# Mutations in a minibinder against a UspA family protein

The target was a nucleotide-binding universal stress protein of the UspA family, from Micrococcales.

Target sequence: MSVLVVASATTEGRAALLEGVAEARRRATTLQWCNVGSTPVDGAAELLAGVEASQVTRDPHQDPIDAVLDVVAAGDVEVLVVGARRRSPLGKLVLGSMAQRLILDSPVPVLTVKPAAGAGGGRGSGS

Starting binder sequence: MAEPRYNAVALMPLKNEDGEIEYALILMLPRDENDDVVIFQQVGPITKDKKIVKKLDKLFKEMTKIAKEKGLTRKEAKEIVKKALQ

The two are predicted to dock like this:
Amino acid sequence: MSVLVVASATTEGRAALLEGVAEARRRATTLQWCNVGSTPVDGAAELLAGVEASQVTRDPHQDPIDAVLDVVAAGDVEVLVVGARRRSPLGKLVLGSMAQRLILDSPVPVLTVKPAAGAGGGRGSGS
Amino acid sequence: MAEPRYNAVALMPLKNEDGEIEYALILMLPRDENDDVVIFQQVGPITKDKKIVKKLDKLFKEMTKIAKEKGLTRKEAKEIVKKALQ
Repeated sequence: MSVLVVASATTEGRAALLEGVAEARRRATTLQWCNVGSTPVDGAAELLAGVEASQVTRDPHQDPIDAVLDVVAAGDVEVLVVGARRRSPLGKLVLGSMAQRLILDSPVPVLTVKPAAGAGGGRGSGS
Repeated sequence: MAEPRYNAVALMPLKNEDGEIEYALILMLPRDENDDVVIFQQVGPITKDKKIVKKLDKLFKEMTKIAKEKGLTRKEAKEIVKKALQ
């Protein structure tokens, strides 16, 4: 069984990788990750340190979300991790179209991750 | 880790590719106080059928009460939905 992370070279996609590592540790399992974007995820090796991880190779002609769902359907995934954006300063969760597709179509639970407030802006600028 | 016991339920409206509004029952479990990490599980039909949506709205209210009082697993929720829609 594994944790599958939907990753990208975005603040949200990097947050998903970090939470995926924590989730794999909590479950004492391995991590798979799929880059659904067009650019490499900077610092993935550092983010994945300390967990047994493998990158999913996807067909560049296939829709990336369909590729993710095919891995889930193969039956070795127990949870799917995806990034979400905070759209309201009041903290209400607003799902993007990718997260909605995954929640609706995934046979396994979907863990959504918002980056912490200020993660991309350096609000805790000494951290 | 044991299967999650979800503590919230939503009847979520969703726009499909044709621009129509469909509804689904979604279980939710916030992992932290700020809802930065939330686990979701869909547990019913995705539908625009108004008769089914009315049933899902009634289930949403009943299941929300159960989820808040003692939590719901995915299996418990799917069984409730299945019985109500038979």

All structures and effects on binding here were computed predictions, not measurements.

## Asparagine at 39, valine at 40

The binder with asparagine in place of Ile39 and valine in place of Phe40 was predicted to fall far short of the parent sequence. In the binder's third strand, Ile39 had rested on target Leu111, and Phe40 against target Leu93, Leu95, Ile103 and Thr112. The mutant could not be placed reliably, perhaps because it offered too little nonpolar surface.

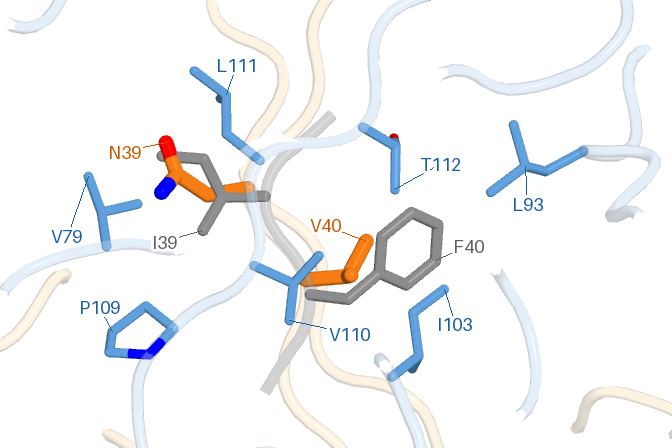
Asn39 and Val40 (orange) replace Ile39 and Phe40 (gray) near target Leu93, Ile103 and Leu111 (blue). Each close-up shows one of several predicted models, with close polar atoms joined by dashes; the text counts only contacts that most of the models share.

## Proline at 31, glutamine at 39, phenylalanine at 41

With proline in place of Arg31, glutamine in place of Ile39 and phenylalanine in place of Gln41, predicted binding fell steeply. Arg31 had formed a salt bridge with target Glu23, while Gln41 had only skimmed the surface. No dependable complex emerged; a polar group facing target Leu111 was one possible cause.

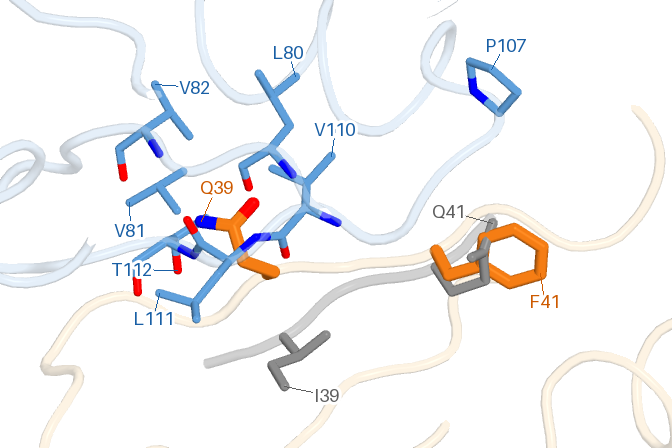
Gln39 and Phe41, overlaid on the parent's pose, near target Pro107 and Leu111.

## Glutamine at 31, tryptophans at 34 and 36

The mutant with glutamine in place of Arg31 and tryptophans in place of Asn34 and Asp36 was judged far worse in predicted binding. Salt bridges from Arg31 to target Glu23 and from Asp36 to target Arg86 disappeared. Trp36 lay along target Lys114, Pro115 and Ala116, apparently without compensating, and Trp34 made little contact.

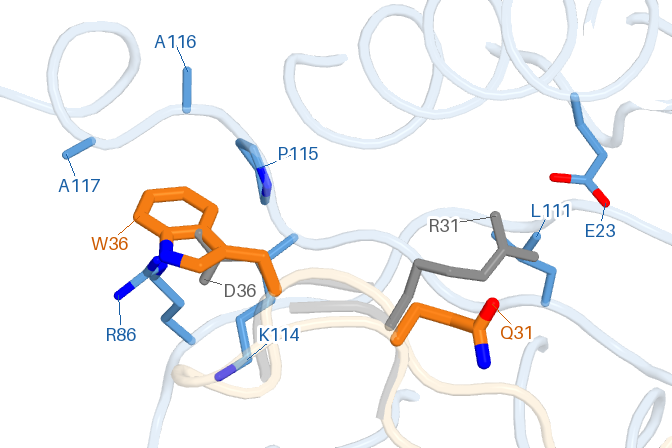
Gln31 and Trp36 with target Glu23, Arg86 and Lys114.

## Leucines at 38 and 42

The binder with leucines in place of Val38 and Gln42 was predicted to underperform the parent sequence. Leu38 preserved the backbone hydrogen bonds to target Thr112. Leu42, lacking a polar side chain, lost glutamine's hydrogen bond to the backbone of target Leu104, which may explain the decline.

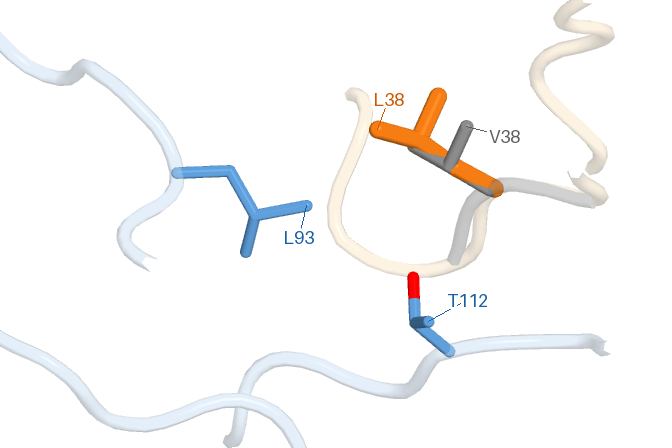
Leucine in place of Val38, near target Leu93 and Thr112.

## Isoleucine at 38, leucine at 39

With isoleucine in place of Val38 and leucine in place of Ile39, predicted binding rose sharply. Ile38 kept its backbone bonds and reached target Arg86, while Leu39 covered target Pro109 as well as Leu111. Together they probably improved the fit along the paired strands. Both were carried into the parent sequence.

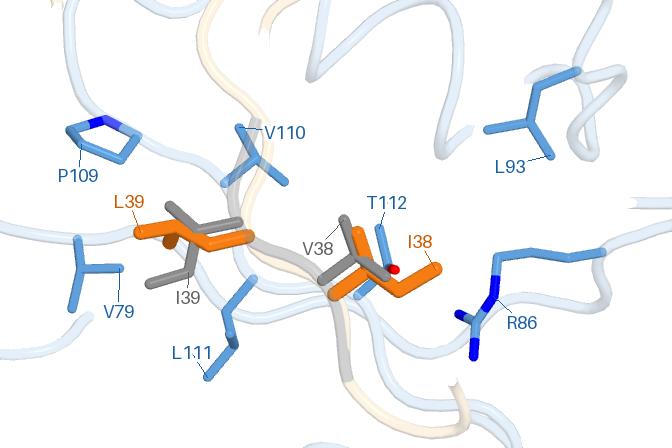
Ile38 and Leu39 with target Arg86, Pro109 and Leu111.

## Threonine at 26, arginine at 28, lysine at 31

The mutant with threonine in place of Ile26, arginine in place of Met28 and lysine in place of Arg31 had worse computed binding than its parent. The smaller, polar Thr26 nearly lost touch with target Ile103, and Arg28 found no lasting partner. Lys31 retained the positive charge but not the bridge to target Glu23.

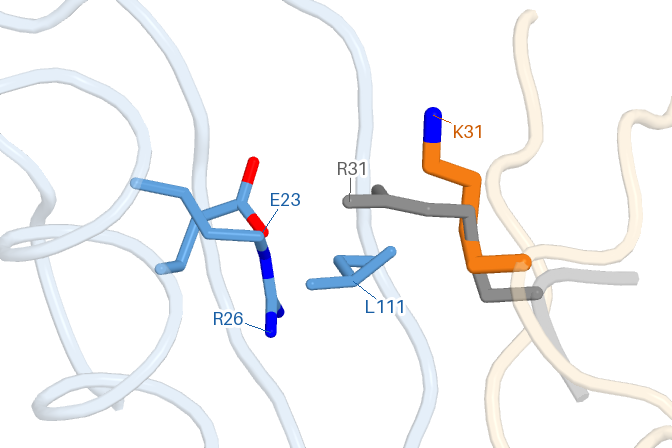
Lysine in place of Arg31, near target Glu23 and Leu111.

## Phenylalanine at 11, lysine at 39

The binder with phenylalanine in place of Leu11 and lysine in place of Leu39 was predicted to trail the parent sequence badly. Position 11 stayed off the interface. Lys39 still lay across target Pro109 and Leu111 but brought its charge near target Arg27, suggesting repulsion at a site better suited to hydrocarbon.

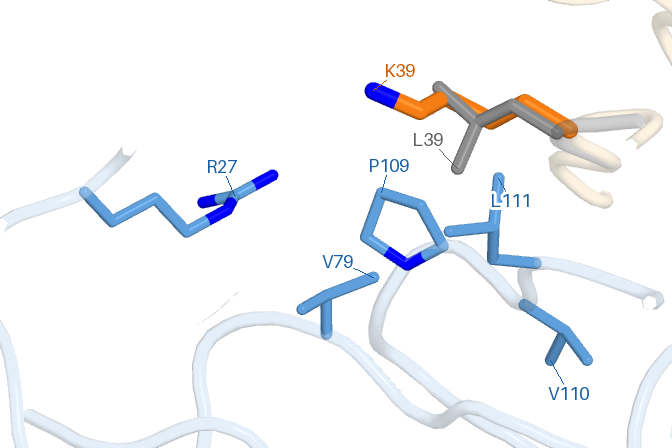
Lysine in place of Leu39, near target Arg27, Pro109 and Leu111.

## Methionine at 13, asparagine at 31, arginine at 40

With methionine in place of Pro13, asparagine in place of Arg31 and arginine in place of Phe40, modelled binding fell. Met13 remained peripheral, and Asn31 lost the salt bridge. Arg40 gained a hydrogen bond to target Thr112 but gave up target Leu93 and Leu95, probably a poor exchange on this hydrophobic patch.

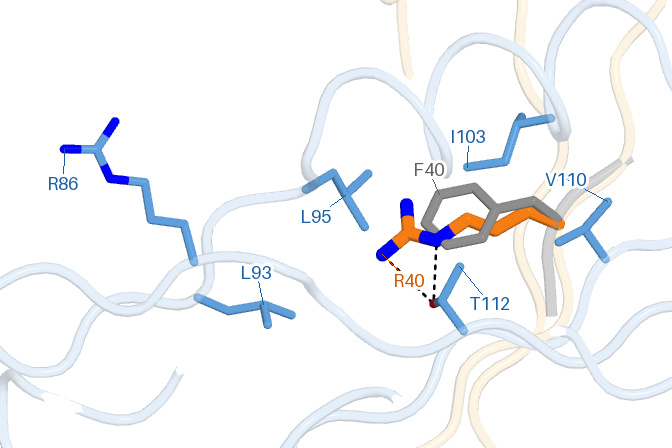
Arginine in place of Phe40, near target Leu93, Leu95 and Thr112.

## Valine at 11, proline at 40

The mutant with valine in place of Leu11 and proline in place of Phe40 was far worse in predicted binding. Its position on the target was uncertain. Proline lacks both the aromatic ring and a backbone amide hydrogen, so it plausibly disrupted packing and strand pairing with target Val110.

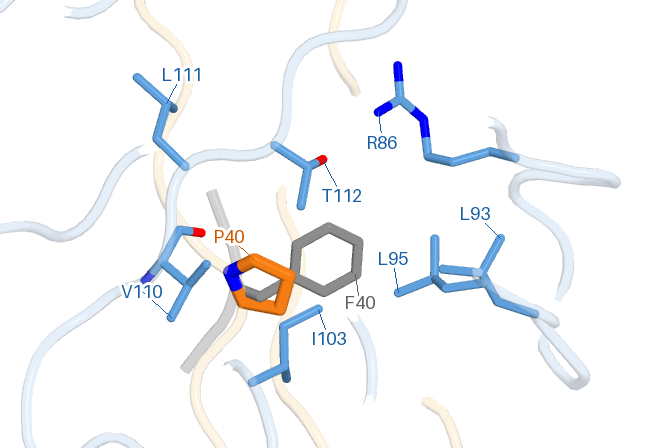
Pro40, overlaid on the parent's pose, near target Ile103 and Val110.

## Isoleucine at 6

The binder with isoleucine in place of Tyr6 was predicted to bind far more weakly than its parent. The loop tyrosine had merely brushed target Pro109, and isoleucine made no persistent contact. Binder Gln42 lost its hydrogen bond to target Leu104, but the contacts did not readily explain so large an effect.

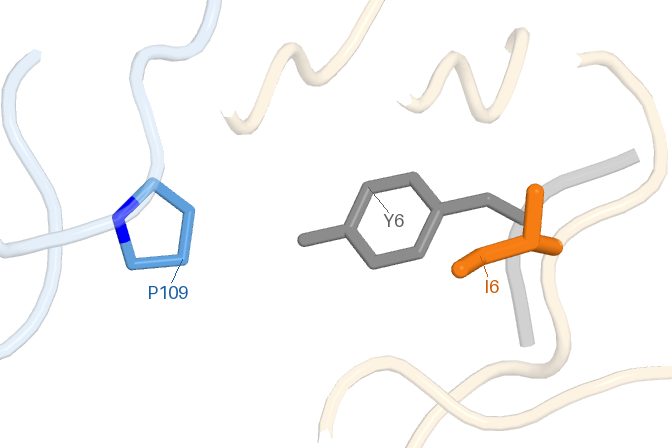
Isoleucine in place of Tyr6, near target Pro109.

## Isoleucine at 13, leucine at 40

With isoleucine in place of Pro13 and leucine in place of Phe40, computed binding dropped greatly. Ile13 formed a backbone hydrogen bond with target Leu93, and binder Leu11 also paired with that loop. However, Leu40 missed target Leu95, binder Ile26 left target Ile103, and binder Gln42 lost its hydrogen bond. The new pairing apparently could not offset these losses.

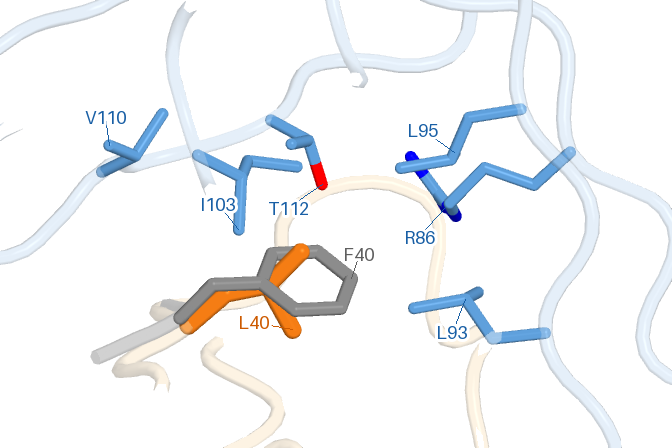
Leucine in place of Phe40, near target Leu93, Leu95 and Ile103.

## Serine at 37, threonine at 38

The mutant with serine in place of Val37 and threonine in place of Ile38 was judged worse in modelled binding. Ser37 exchanged target Glu19 and Leu111 for Val113, and Thr38 no longer reached target Arg86. Backbone bonds to target Thr112 survived, suggesting that side-chain packing mattered too.

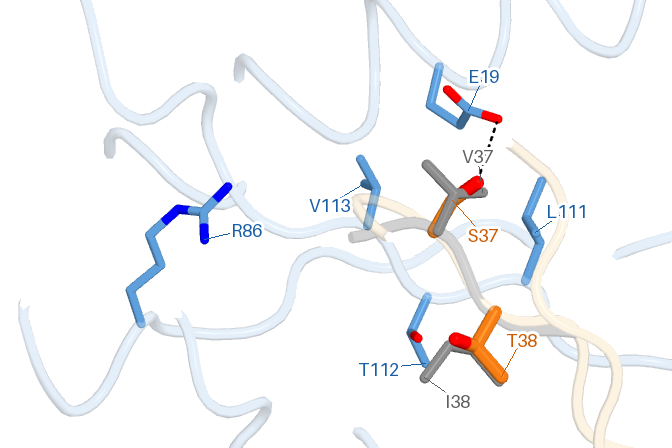
Ser37 and Thr38 with target Glu19, Arg86, Leu111 and Val113.

## Glycine at 11

The binder with glycine in place of Leu11 was predicted to roughly match the parent sequence. Neither residue held a stable contact with the target, which probably explained the tolerance. Leucine was retained.

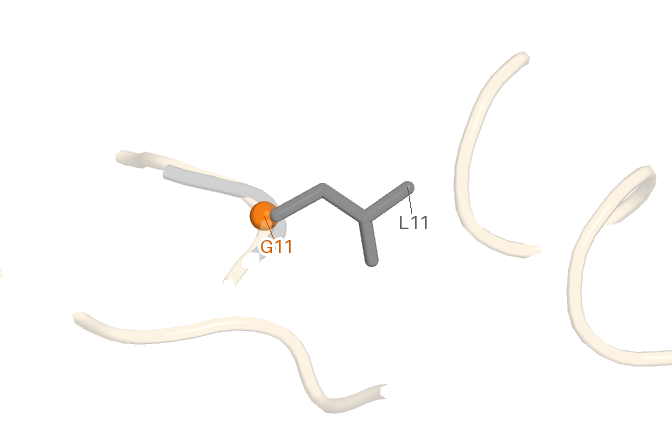
Glycine in place of Leu11, with no target residue close enough to draw.

## Arginine at 42

With arginine in place of Gln42, predicted binding rose. Arginine kept the hydrogen bond to the backbone of target Leu104 and also packed against that residue. Its long aliphatic stem and polar tip seemed to serve both purposes, and the mutation joined the parent sequence.

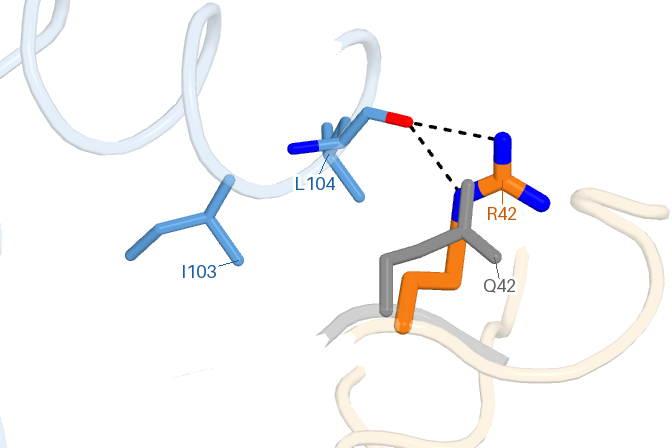
Arginine in place of Gln42, beside target Ile103 and Leu104.

## Glutamine at 31

The mutant with glutamine in place of Arg31 was about equivalent to its parent in computed binding. It lost the bridge to target Glu23, but escaped the like charge of target Arg26 and settled against target Leu111. These effects may have cancelled. Arginine stayed.

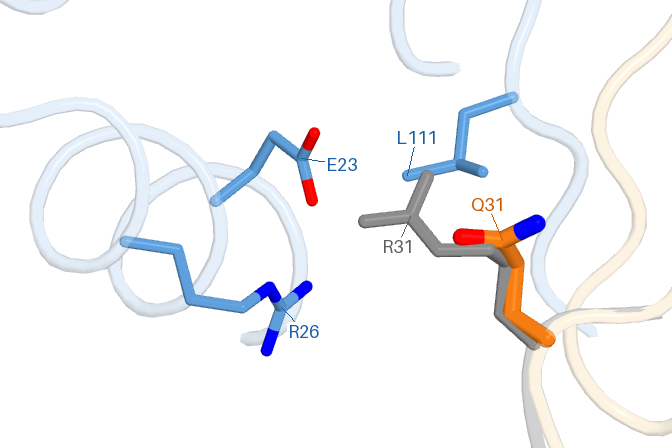
Glutamine in place of Arg31, near target Glu23, Arg26 and Leu111.

## Proline at 31, serine at 37, lysine at 41

The binder with proline in place of Arg31, serine in place of Val37 and lysine in place of Gln41 was predicted to underperform its parent severely. Pro31 had no stable partner, Ser37 kept target Leu111 but lost Glu19, and Lys41 touched target Val108 besides Pro109. Since glutamine had been tolerated at 31, the missing salt bridge alone was an unlikely explanation.

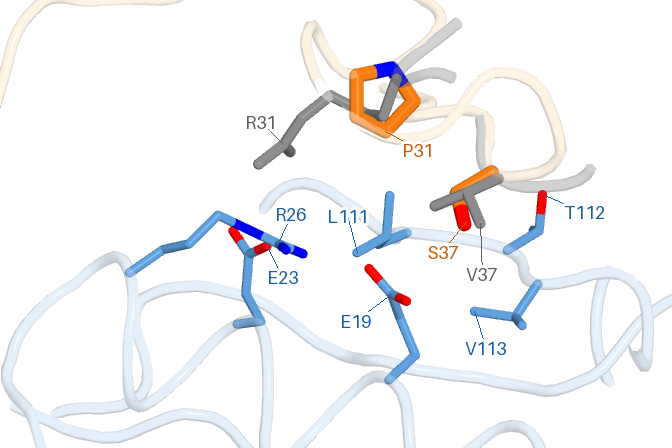
Pro31 and Ser37 with target Glu19, Glu23 and Leu111.

## Aspartate at 1

With aspartate in place of Met1, modelled binding stayed about level. Methionine had leaned on target Arg27, whereas aspartate made no lasting contact, so this terminal interaction appeared dispensable. The mutation was not kept.

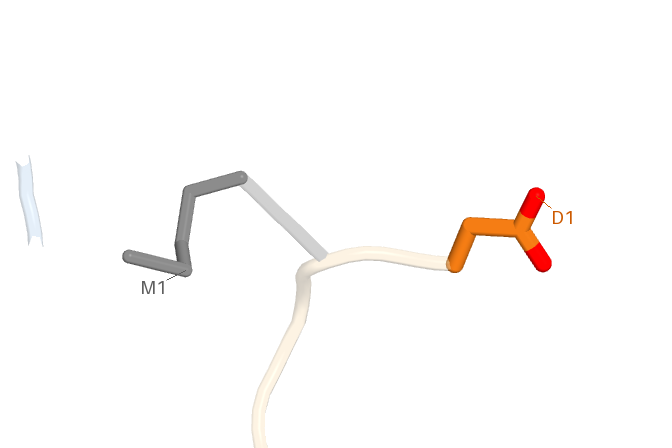
Asp1, with the parent overlaid on the mutant's pose and no target residue close enough to draw.

## Asparagine at 1, histidine at 14, lysine at 57

The mutant with asparagine in place of Met1, histidine in place of Leu14 and lysine in place of Asp57 was judged better in predicted binding. His14 kept leucine's contact with target Leu104 and replaced packing against target Gln100 with a hydrogen bond. Asn1 only grazed the target, and Lys57 did not engage it. Their contributions could not be separated, and all three were kept.

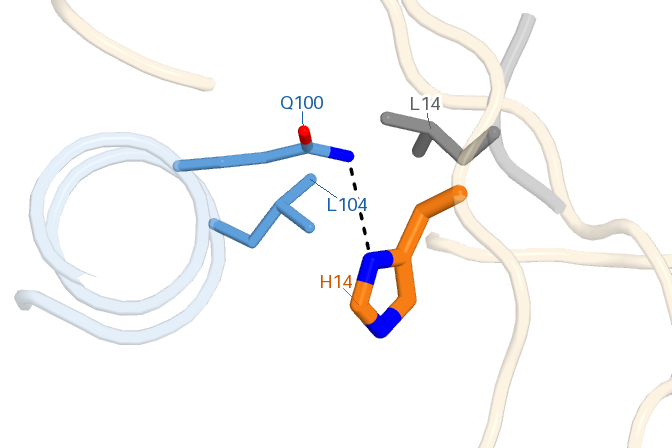
Histidine in place of Leu14, beside target Gln100 and Leu104.

## What the predictions favored

The best design combined Asn1, His14, Ile38, Leu39, Arg42 and Lys57, and was predicted to bind far better than the start.

Its sequence: NAEPRYNAVALMPHKNEDGEIEYALILMLPRDENDDVILFQRVGPITKDKKIVKKLKKLFKEMTKIAKEKGLTRKEAKEIVKKALQ

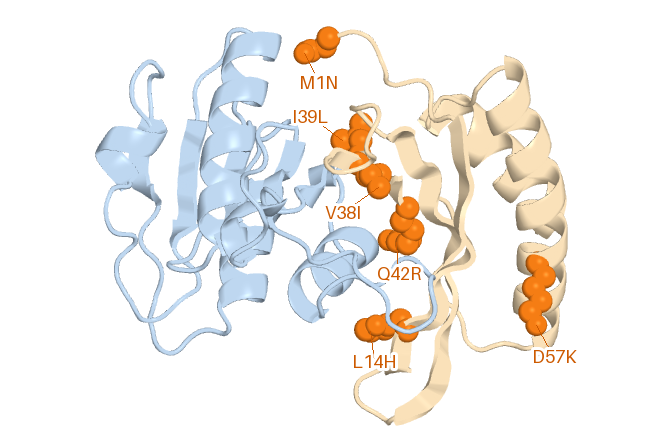
The final complex, with the target pale blue, the binder pale orange and the changed side chains as orange spheres.

The predictions favored a binder strand paired with the target's backbone from Val110 to Lys114 and bearing nonpolar side chains: valine at 37, isoleucine at 38, leucine at 39 over target Pro109 and Leu111, and phenylalanine at 40 reaching target Leu93, Leu95 and Ile103.

Against the target helix carrying Gln100 and Leu104, they favored side chains that both pack and hydrogen-bond: arginine at 42 and, less certainly, histidine at 14, alongside nonpolar Ile26. Binder Tyr6 was worth keeping despite its scant contact, whereas positions 1 and 11 tolerated change and 31 accepted glutamine.

Disfavored mutants carried polar or charged residues at 37 to 40, smaller replacements for Phe40, proline at 31, or leucine at 42. Each of these came with other mutations, so their individual costs remained inferences.